# Side-chain substitutions in a nanobody against a Thiothrix universal stress protein

This site on the universal stress protein from Thiothrix asks a binder to satisfy two kinds of chemistry at once. Nonpolar side chains from a helix, a loop and a strand lie among charged residues and exposed backbone groups. A nanobody has to cover the greasy surface without stripping water from polar atoms that it cannot partner.

Target sequence: MYRYQHLLAPIDFSNSSINVVQRARELAEMYDARLTLLHVLEDVPLGIEPFGESTSLMLNEELRNQQRENAEKQMQSLIQQLNLPLSVEPAIKEGFATDTILEFAQHKNIDLIVIAHSGKKGFLGFLGSTANAVVKATQCDVLVMRDHVA

Starting nanobody sequence: QVQLVESGGGLVQAGGSLRLSCAASGRTLRDYSMGWFRQAPGKEREIVGAIIGGTTITYYADSVRGRVTISRDYAQNTVYLQMNSLKPEDTAVYYCAALRDGPNSFLSPSGDYDYWGQGTQVTVSS

Predicted starting complex, target first:
Amino acid sequence: MYRYQHLLAPIDFSNSSINVVQRARELAEMYDARLTLLHVLEDVPLGIEPFGESTSLMLNEELRNQQRENAEKQMQSLIQQLNLPLSVEPAIKEGFATDTILEFAQHKNIDLIVIAHSGKKGFLGFLGSTANAVVKATQCDVLVMRDHVA
Amino acid sequence: QVQLVESGGGLVQAGGSLRLSCAASGRTLRDYSMGWFRQAPGKEREIVGAIIGGTTITYYADSVRGRVTISRDYAQNTVYLQMNSLKPEDTAVYYCAALRDGPNSFLSPSGDYDYWGQGTQVTVSS
Repeated sequence: MYRYQHLLAPIDFSNSSINVVQRARELAEMYDARLTLLHVLEDVPLGIEPFGESTSLMLNEELRNQQRENAEKQMQSLIQQLNLPLSVEPAIKEGFATDTILEFAQHKNIDLIVIAHSGKKGFLGFLGSTANAVVKATQCDVLVMRDHVA
Repeated sequence: QVQLVESGGGLVQAGGSLRLSCAASGRTLRDYSMGWFRQAPGKEREIVGAIIGGTTITYYADSVRGRVTISRDYAQNTVYLQMNSLKPEDTAVYYCAALRDGPNSFLSPSGDYDYWGQGTQVTVSS
């Protein structure tokens, strides 16, 4: 009986994302499993202030639309760069990274998360805050990829 | 319940262009991934391309890459397939299909989608 049926690779479009996607793709092919690439547009703190609320919402909406468009272009570029097949499904969601990853994994019945040890912010050998939180909270298996310099 | 109606098919000369439309009713297409498929006489139905739900991200079959573009208009609840440099081999009935986001939903080149249109005929003369 095959172990994994649907893998999830959260990505932030850093250099480590390429390695994460390639590893997750290899694993998905081994298990004949589906693979989803998830990018989370981090939740910009919505400063909902009493007097600027409607104006702030309009400005935040335009900025969020631009962030989404940029993320979609980066995802499309990644798909083209790696020649990903249709069986690799992209997803772009808004929210806090950890919560969104966990909610998505539960909603899509993800059984393996392949996640980078550290993201764009980089950590001196420490597990990144998102990867650490996902490992602690998720109920599915997690593979944490280290980014090693040869 | 989602109903899909394709339109825009017809007869076109080789090298020409054609834009197909897939109008949806019943529900908004915002959270649906949409596929365009075609079936020539005596052949299996094949994917032409797809657009990922809630995004502008697209995939295209190798046989049509560079000649087709899929786009979506949420205000009209419609998905388009723009086809250029048409060849006689593009002659087929073209279908749009919708896949609802769900726990067991996944894009498939084989066409296991929740809703299908009735199809529109495209004929490319030599």

All structures here are computational predictions, and the outcomes are calculated from their interfaces, not measured. Numbering runs sequentially along each chain and follows no antibody scheme.

The starting design is the first lead. Its CDR2 lies across the target from Glu72 to Ile92, while its CDR3 reaches target Arg34, Leu86, His107 and Lys108.

## Serine 108 to tryptophan

The predicted verdict on changing binder serine 108 to tryptophan is sharply reduced binding. This CDR3 serine only grazes target Leu86, and the mutant cannot be placed reliably on the target. A rigid indole may be too bulky here, although no trustworthy contacts are available to confirm that. The starting design remains the current lead.

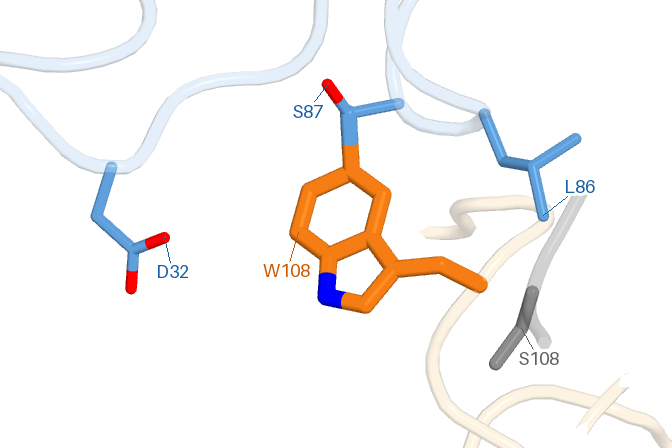
Binder serine 108 (gray) to tryptophan (orange), with target Asp32, Leu86 and Ser87 in blue. Dashes in these pictures mark polar contacts in a single prediction; some don't hold up in repeat predictions, and the text doesn't count them.

## Leucine 107 to lysine

Per the model, changing binder leucine 107 to lysine moves binding far below that of the current lead. The CDR3 leucine rests against target Leu86, whereas the lysine mutant has no dependable docking arrangement. Putting a charge beside a nonpolar side chain plausibly costs hydration with little in return. Leucine stays.

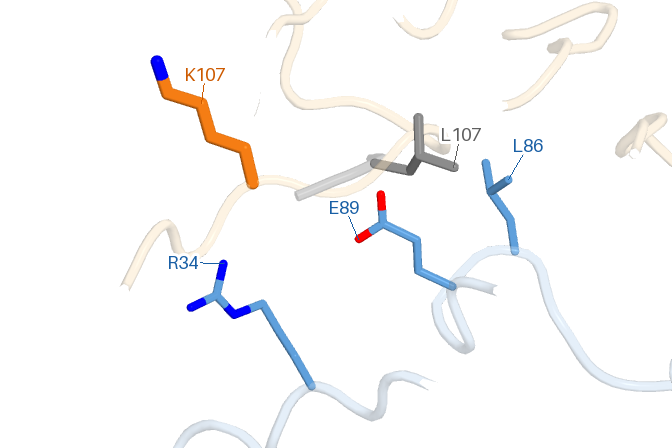
Binder leucine 107 to lysine, overlaid on the earlier pose, with target Arg34, Leu86 and Glu89.

## Isoleucine 57 to histidine and serine 108 to glycine

For predicted binding, changing binder isoleucine 57 to histidine and serine 108 to glycine is very harmful. In CDR2, Ile57 nestles among target Glu72, Met75, Pro90 and Ile92, while binder Ser108 just reaches target Leu86. The mutant's placement is too uncertain to describe. A polar imidazole may suit that largely hydrophobic patch poorly, and glycine may loosen CDR3, but the effects cannot be separated. Neither substitution is kept.

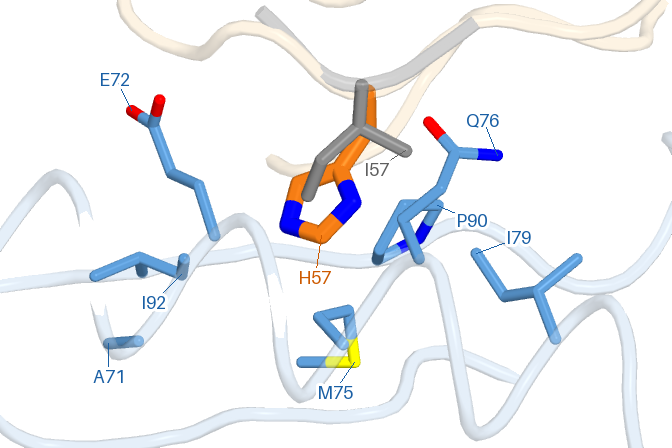
Binder isoleucine 57 to histidine, overlaid on the earlier pose, with target Ala71, Glu72, Met75, Gln76, Ile79, Pro90 and Ile92.

## Isoleucine 52 to leucine

With binder isoleucine 52 changed to leucine, modelled binding weakens greatly. The CDR2 isoleucine leans on target Pro90, and no convincing complex emerges for the mutant. These isomers are similarly hydrophobic, so the likely issue is shape: moving the branch point could disturb either the contact or the loop itself. The current lead is unchanged.

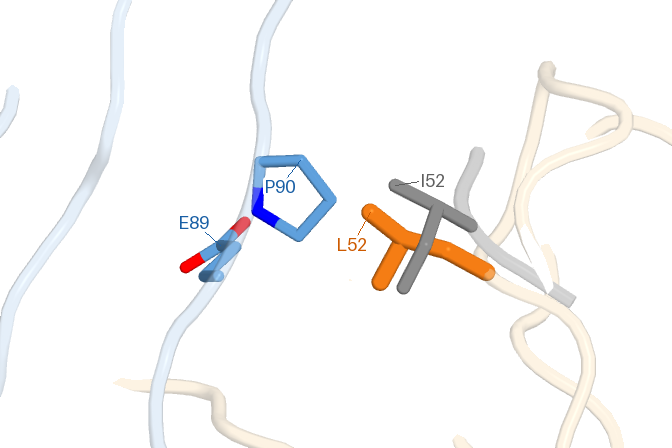
Binder isoleucine 52 to leucine, with target Glu89 and Pro90.

## Serine 108 to tyrosine

Changing binder serine 108 to tyrosine amounts to a large predicted setback. Serine's glancing contact with target Leu86 gives way to a complex too uncertain to interpret. Taken with the tryptophan mutant, this suggests that large aromatic rings fit poorly here in the starting CDR3. Tyrosine is dropped.

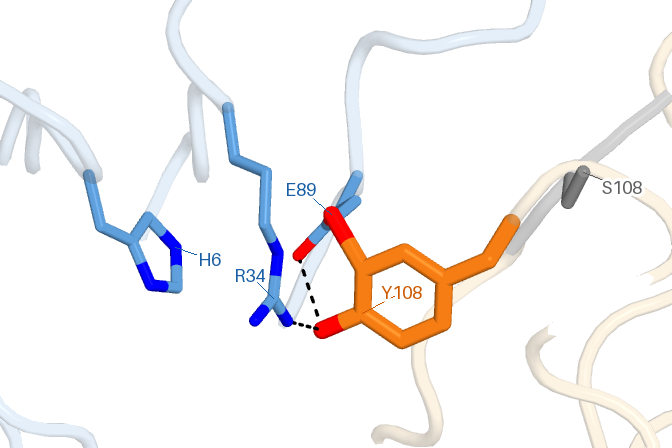
Binder serine 108 to tyrosine, with target His6, Arg34 and Glu89.

## Glycine 54 to arginine and aspartate 101 to serine

The computed verdict on binder glycine 54 to arginine with aspartate 101 to serine is much weaker binding. Gly54 in CDR2 skims target Arg68 and Glu72, and Asp101 in CDR3 forms a salt bridge with target Lys108. The mutant has no reliable orientation. Arginine might strain the loop or repel target Arg68, and serine cannot form the salt bridge, so either substitution could be responsible. Both are discarded.

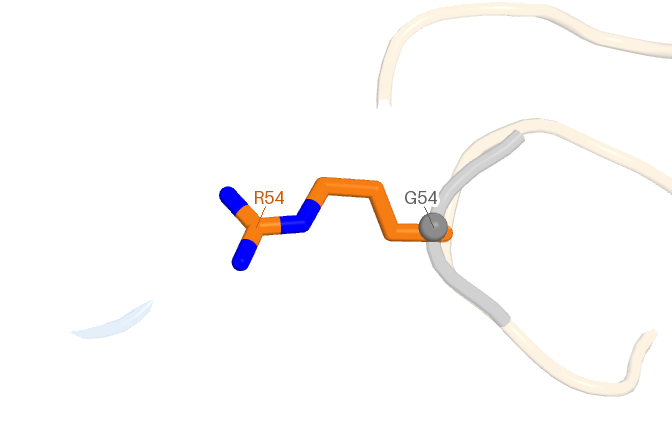
Binder glycine 54 to arginine, overlaid on the earlier pose, with no target residue near enough to draw.

## Threonine 58 to leucine and proline 109 to tryptophan

Per the model, binding falls steeply when binder threonine 58 goes to leucine and proline 109 to tryptophan. In the current lead, Thr58 in CDR2 makes a backbone hydrogen bond to target Gln76, and Pro109 in CDR3 sits against target Leu86. Where the new side chains land is unresolved. Leucine could in principle keep a backbone bond, which makes the bulky tryptophan a reasonable suspect, though an unproven one. Neither goes forward.

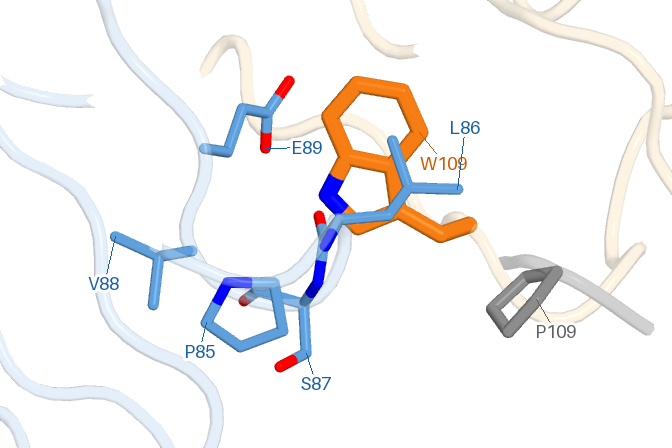
Binder proline 109 to tryptophan, overlaid on the earlier pose, with target Pro85, Leu86, Ser87, Val88 and Glu89.

## Serine 105 to lysine

For binding to the target, changing binder serine 105 to lysine is predicted to be beneficial. The CDR3 serine makes backbone hydrogen bonds to target Arg34 and Lys108, whereas lysine only brushes target Glu89 and Lys108. The gains appear nearby: binder Asp101 hydrogen-bonds to target His107, binder Phe106 meets target His6, and the backbone of binder Leu107 bonds to target Arg34. Lysine may therefore help by resettling the loop, perhaps aided by attraction to target Glu89. This mutant becomes the current lead.

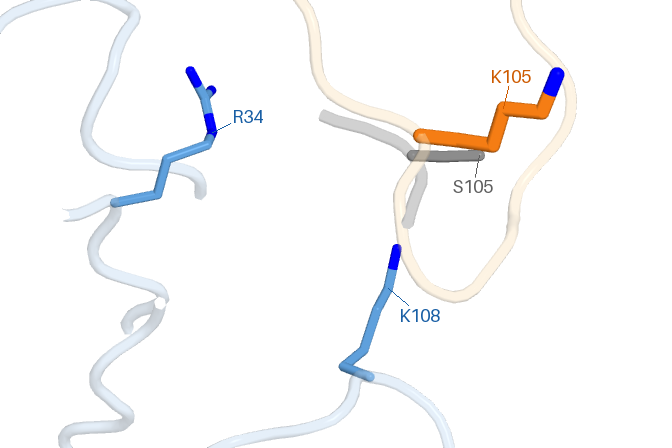
Binder serine 105 to lysine, with target Arg34 and Lys108.

## Alanine 50 to phenylalanine and proline 109 to serine

With binder alanine 50 to phenylalanine and proline 109 to serine, predicted binding improves. Ala50 in CDR2 has no consistent target contact, but phenylalanine reaches target Leu86. Binder position 109 leaves that leucine and lightly touches target Arg34. Binder Tyr59, Phe106 and Ser108 gain packing against target Val88, Glu89 and Leu86, respectively.

In exchange, binder Asp101 and Leu107 lose their newly acquired hydrogen bonds, and Leu107 comes off target Leu86. Better coverage of nonpolar surface may outweigh those losses, although neither substitution can take sole credit. Both join Lys105 in the current lead.

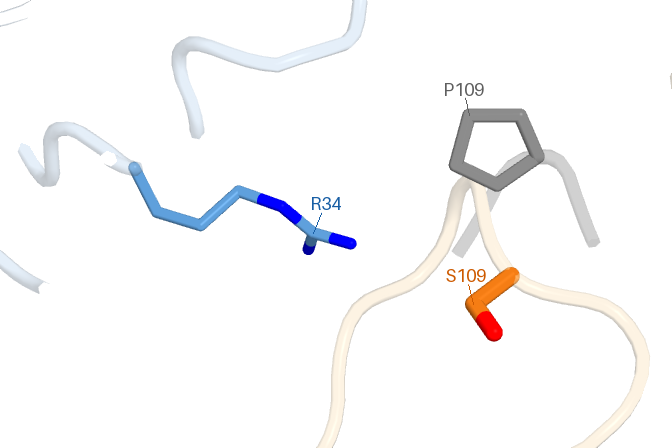
Binder proline 109 to serine, with the old binder overlaid on the new pose beside target Arg34.

## Lysine 105 to glutamine

The computed result for binder lysine 105 to glutamine is a major setback. Glutamine retains lysine's faint contact with target Glu89 and Lys108 and also grazes target Arg34, so the contacts do not explain the drop. Because neutral serine and glutamine both fare worse than lysine, positive charge may matter even without a salt bridge. Lysine is retained.

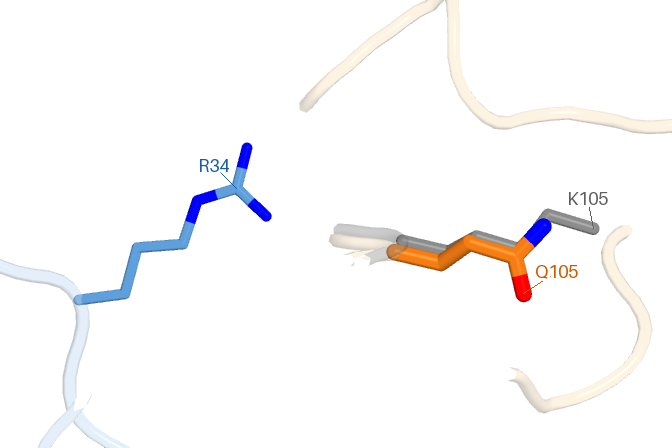
Binder lysine 105 to glutamine, with target Arg34.

## Lysine 105 to valine and phenylalanine 106 to glutamate

The verdict on binder lysine 105 to valine with phenylalanine 106 to glutamate is greatly reduced predicted binding. Valine trades lysine's light contacts for a backbone hydrogen bond to target Arg34. Phenylalanine spreads across target His6, Arg34 and Glu89, while glutamate keeps only Arg34. The pair removes an aromatic face and turns a positive segment negative near target Glu89, and either effect could contribute. The current lead stands.

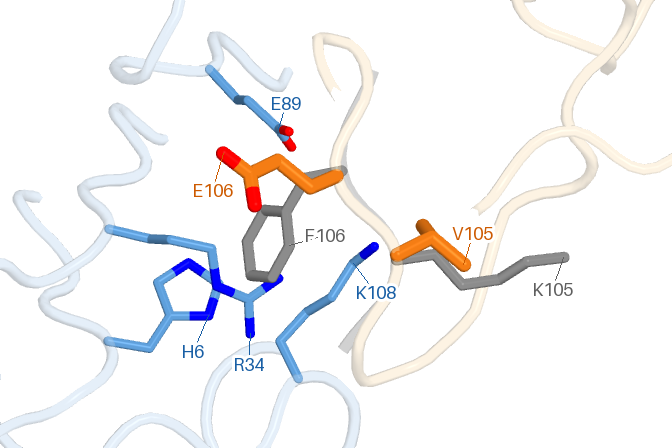
Binder lysine 105 to valine and phenylalanine 106 to glutamate, with target His6, Arg34, Glu89 and Lys108.

## Tyrosine 59 to asparagine and serine 108 to isoleucine

Per the model, binder tyrosine 59 to asparagine with serine 108 to isoleucine moves binding upward. In CDR2, Tyr59 lies against target Ile79, Pro85, Leu86 and Val88 and hydrogen-bonds to the Val88 backbone. The shorter asparagine keeps target Ile79 and Leu86 and bonds to the backbone of target Leu84 instead.

Binder Ile108 extends serine's contact with target Leu86 to Ser87. Binder framework residue Ile47 now meets target Leu86 too, and binder Phe50 reaches target Pro90. Together these shifts suggest a snugger nonpolar enclosure for the target's loop. Both substitutions enter the current lead.

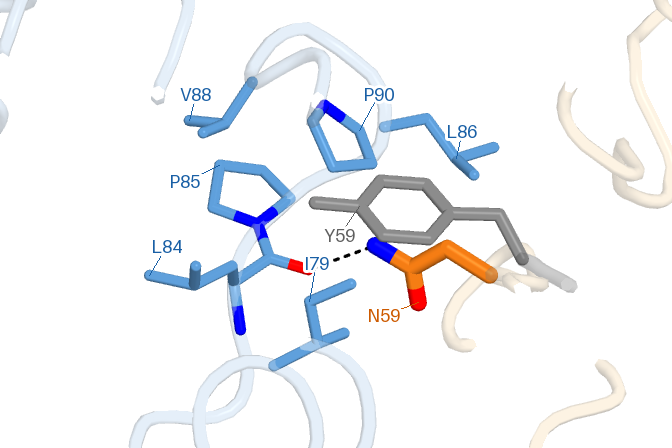
Binder tyrosine 59 to asparagine, with target Ile79, Leu84, Pro85, Leu86, Val88 and Pro90.

## Asparagine 59 to tyrosine

Returning binder asparagine 59 to tyrosine is harmful to modelled binding. Tyrosine adds packing against target Val88 and Pro90 and moves its hydrogen bond back to the Val88 backbone. However, binder Ile47 loses target Leu86, binder Phe50 loses target Pro90, and binder Thr58 gives up a hydrogen bond to target Gln76.

Since binder Ile108 stays in place, this mutant isolates a benefit of asparagine in this background. The larger ring seemingly makes its own contacts at its neighbours' expense. Asparagine stays.

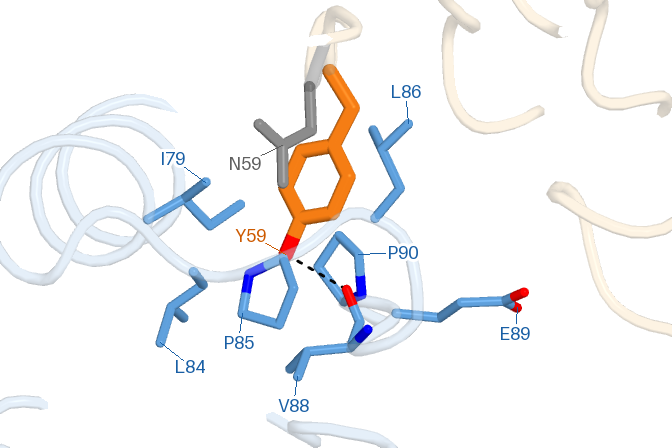
Binder asparagine 59 to tyrosine, with target Ile79, Leu84, Pro85, Leu86, Val88, Glu89 and Pro90.

## Isoleucine 57 to methionine

With binder isoleucine 57 changed to methionine, predicted binding holds about steady. Methionine occupies the same patch of target Glu72, Met75, Pro90 and Ile92, which suggests that a flexible hydrophobic chain can stand in for the branched one. Binder Thr58 loses a hydrogen bond to target Gln76 and binder Phe106 slips off target Glu89, with no evident net cost. The current lead keeps isoleucine.

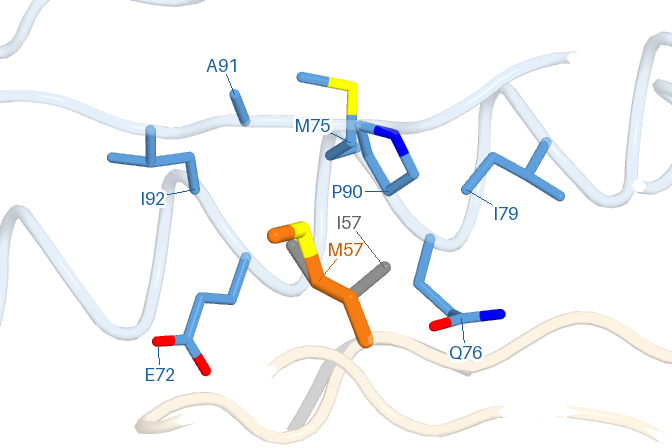
Binder isoleucine 57 to methionine, with target Glu72, Met75, Gln76, Ile79, Pro90, Ala91 and Ile92.

## Threonine 58 to valine

Binder threonine 58 to valine comes out as a roughly neutral change in computed binding. Threonine bonds to target Gln76 through both backbone and side chain, and the similarly shaped valine preserves only the backbone bond. The hydroxyl apparently adds little, perhaps because water is an equally good partner for it. Threonine remains.

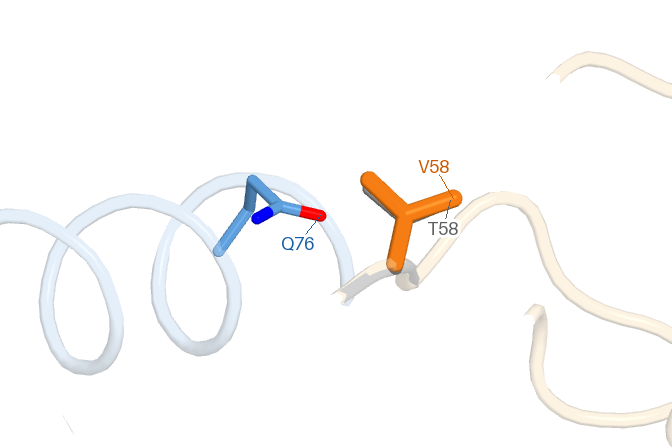
Binder threonine 58 to valine, with target Gln76.

## The resulting design

Sequence of the best design overall: QVQLVESGGGLVQAGGSLRLSCAASGRTLRDYSMGWFRQAPGKEREIVGFIIGGTTITNYADSVRGRVTISRDYAQNTVYLQMNSLKPEDTAVYYCAALRDGPNKFLISSGDYDYWGQGTQVTVSS

This nanobody carries alanine 50 to phenylalanine, tyrosine 59 to asparagine, serine 105 to lysine, serine 108 to isoleucine and proline 109 to serine. It is predicted to bind far better than the starting design, and its interface is modelled with confidence.

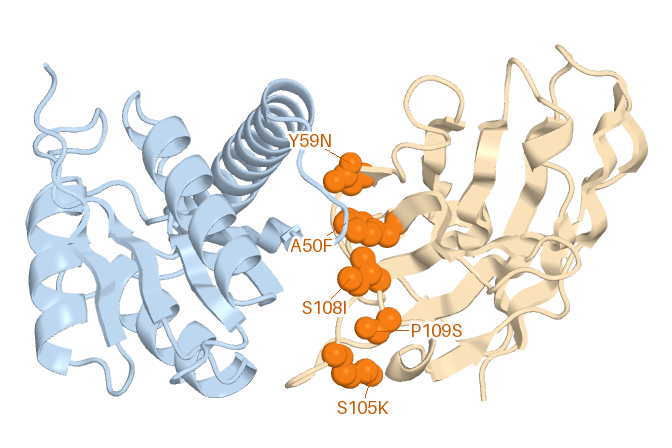
The whole final complex, with the target in pale blue, the binder in pale orange and the substituted side chains as orange spheres.

## What this target asks of a binder

The predictions favor a hydrophobic centre built around target Leu86 and Pro90. Binder Ile47, Phe50 and Ile108 surround the leucine, while binder Phe50, Ile52 and Ile57 cover the proline. Binder position 57 accepts isoleucine or methionine. At position 59, a compact asparagine that bonds to the target backbone is preferred to tyrosine.

Along the polar margin, the predictions favor lysine at binder position 105, and the best design keeps an aromatic ring at 106 against target His6, Arg34 and Glu89. Binder position 58 can be threonine or valine, with its backbone bonded to target Gln76. The design also pairs binder Thr56 with target Glu72, binder Asp101 with target Lys108, and binder Ser109 with target Arg34, though no mutant isolates their value.

In the backgrounds tried, the predictions argue against tryptophan or tyrosine at binder position 108, lysine at 107, leucine at 52 and glutamine at 105. Arginine at 54, histidine at 57, leucine at 58, serine at 101, valine at 105, glutamate at 106, glycine at 108 and tryptophan at 109 appear only in unfavorable pairs, so each deserves caution without being individually ruled out.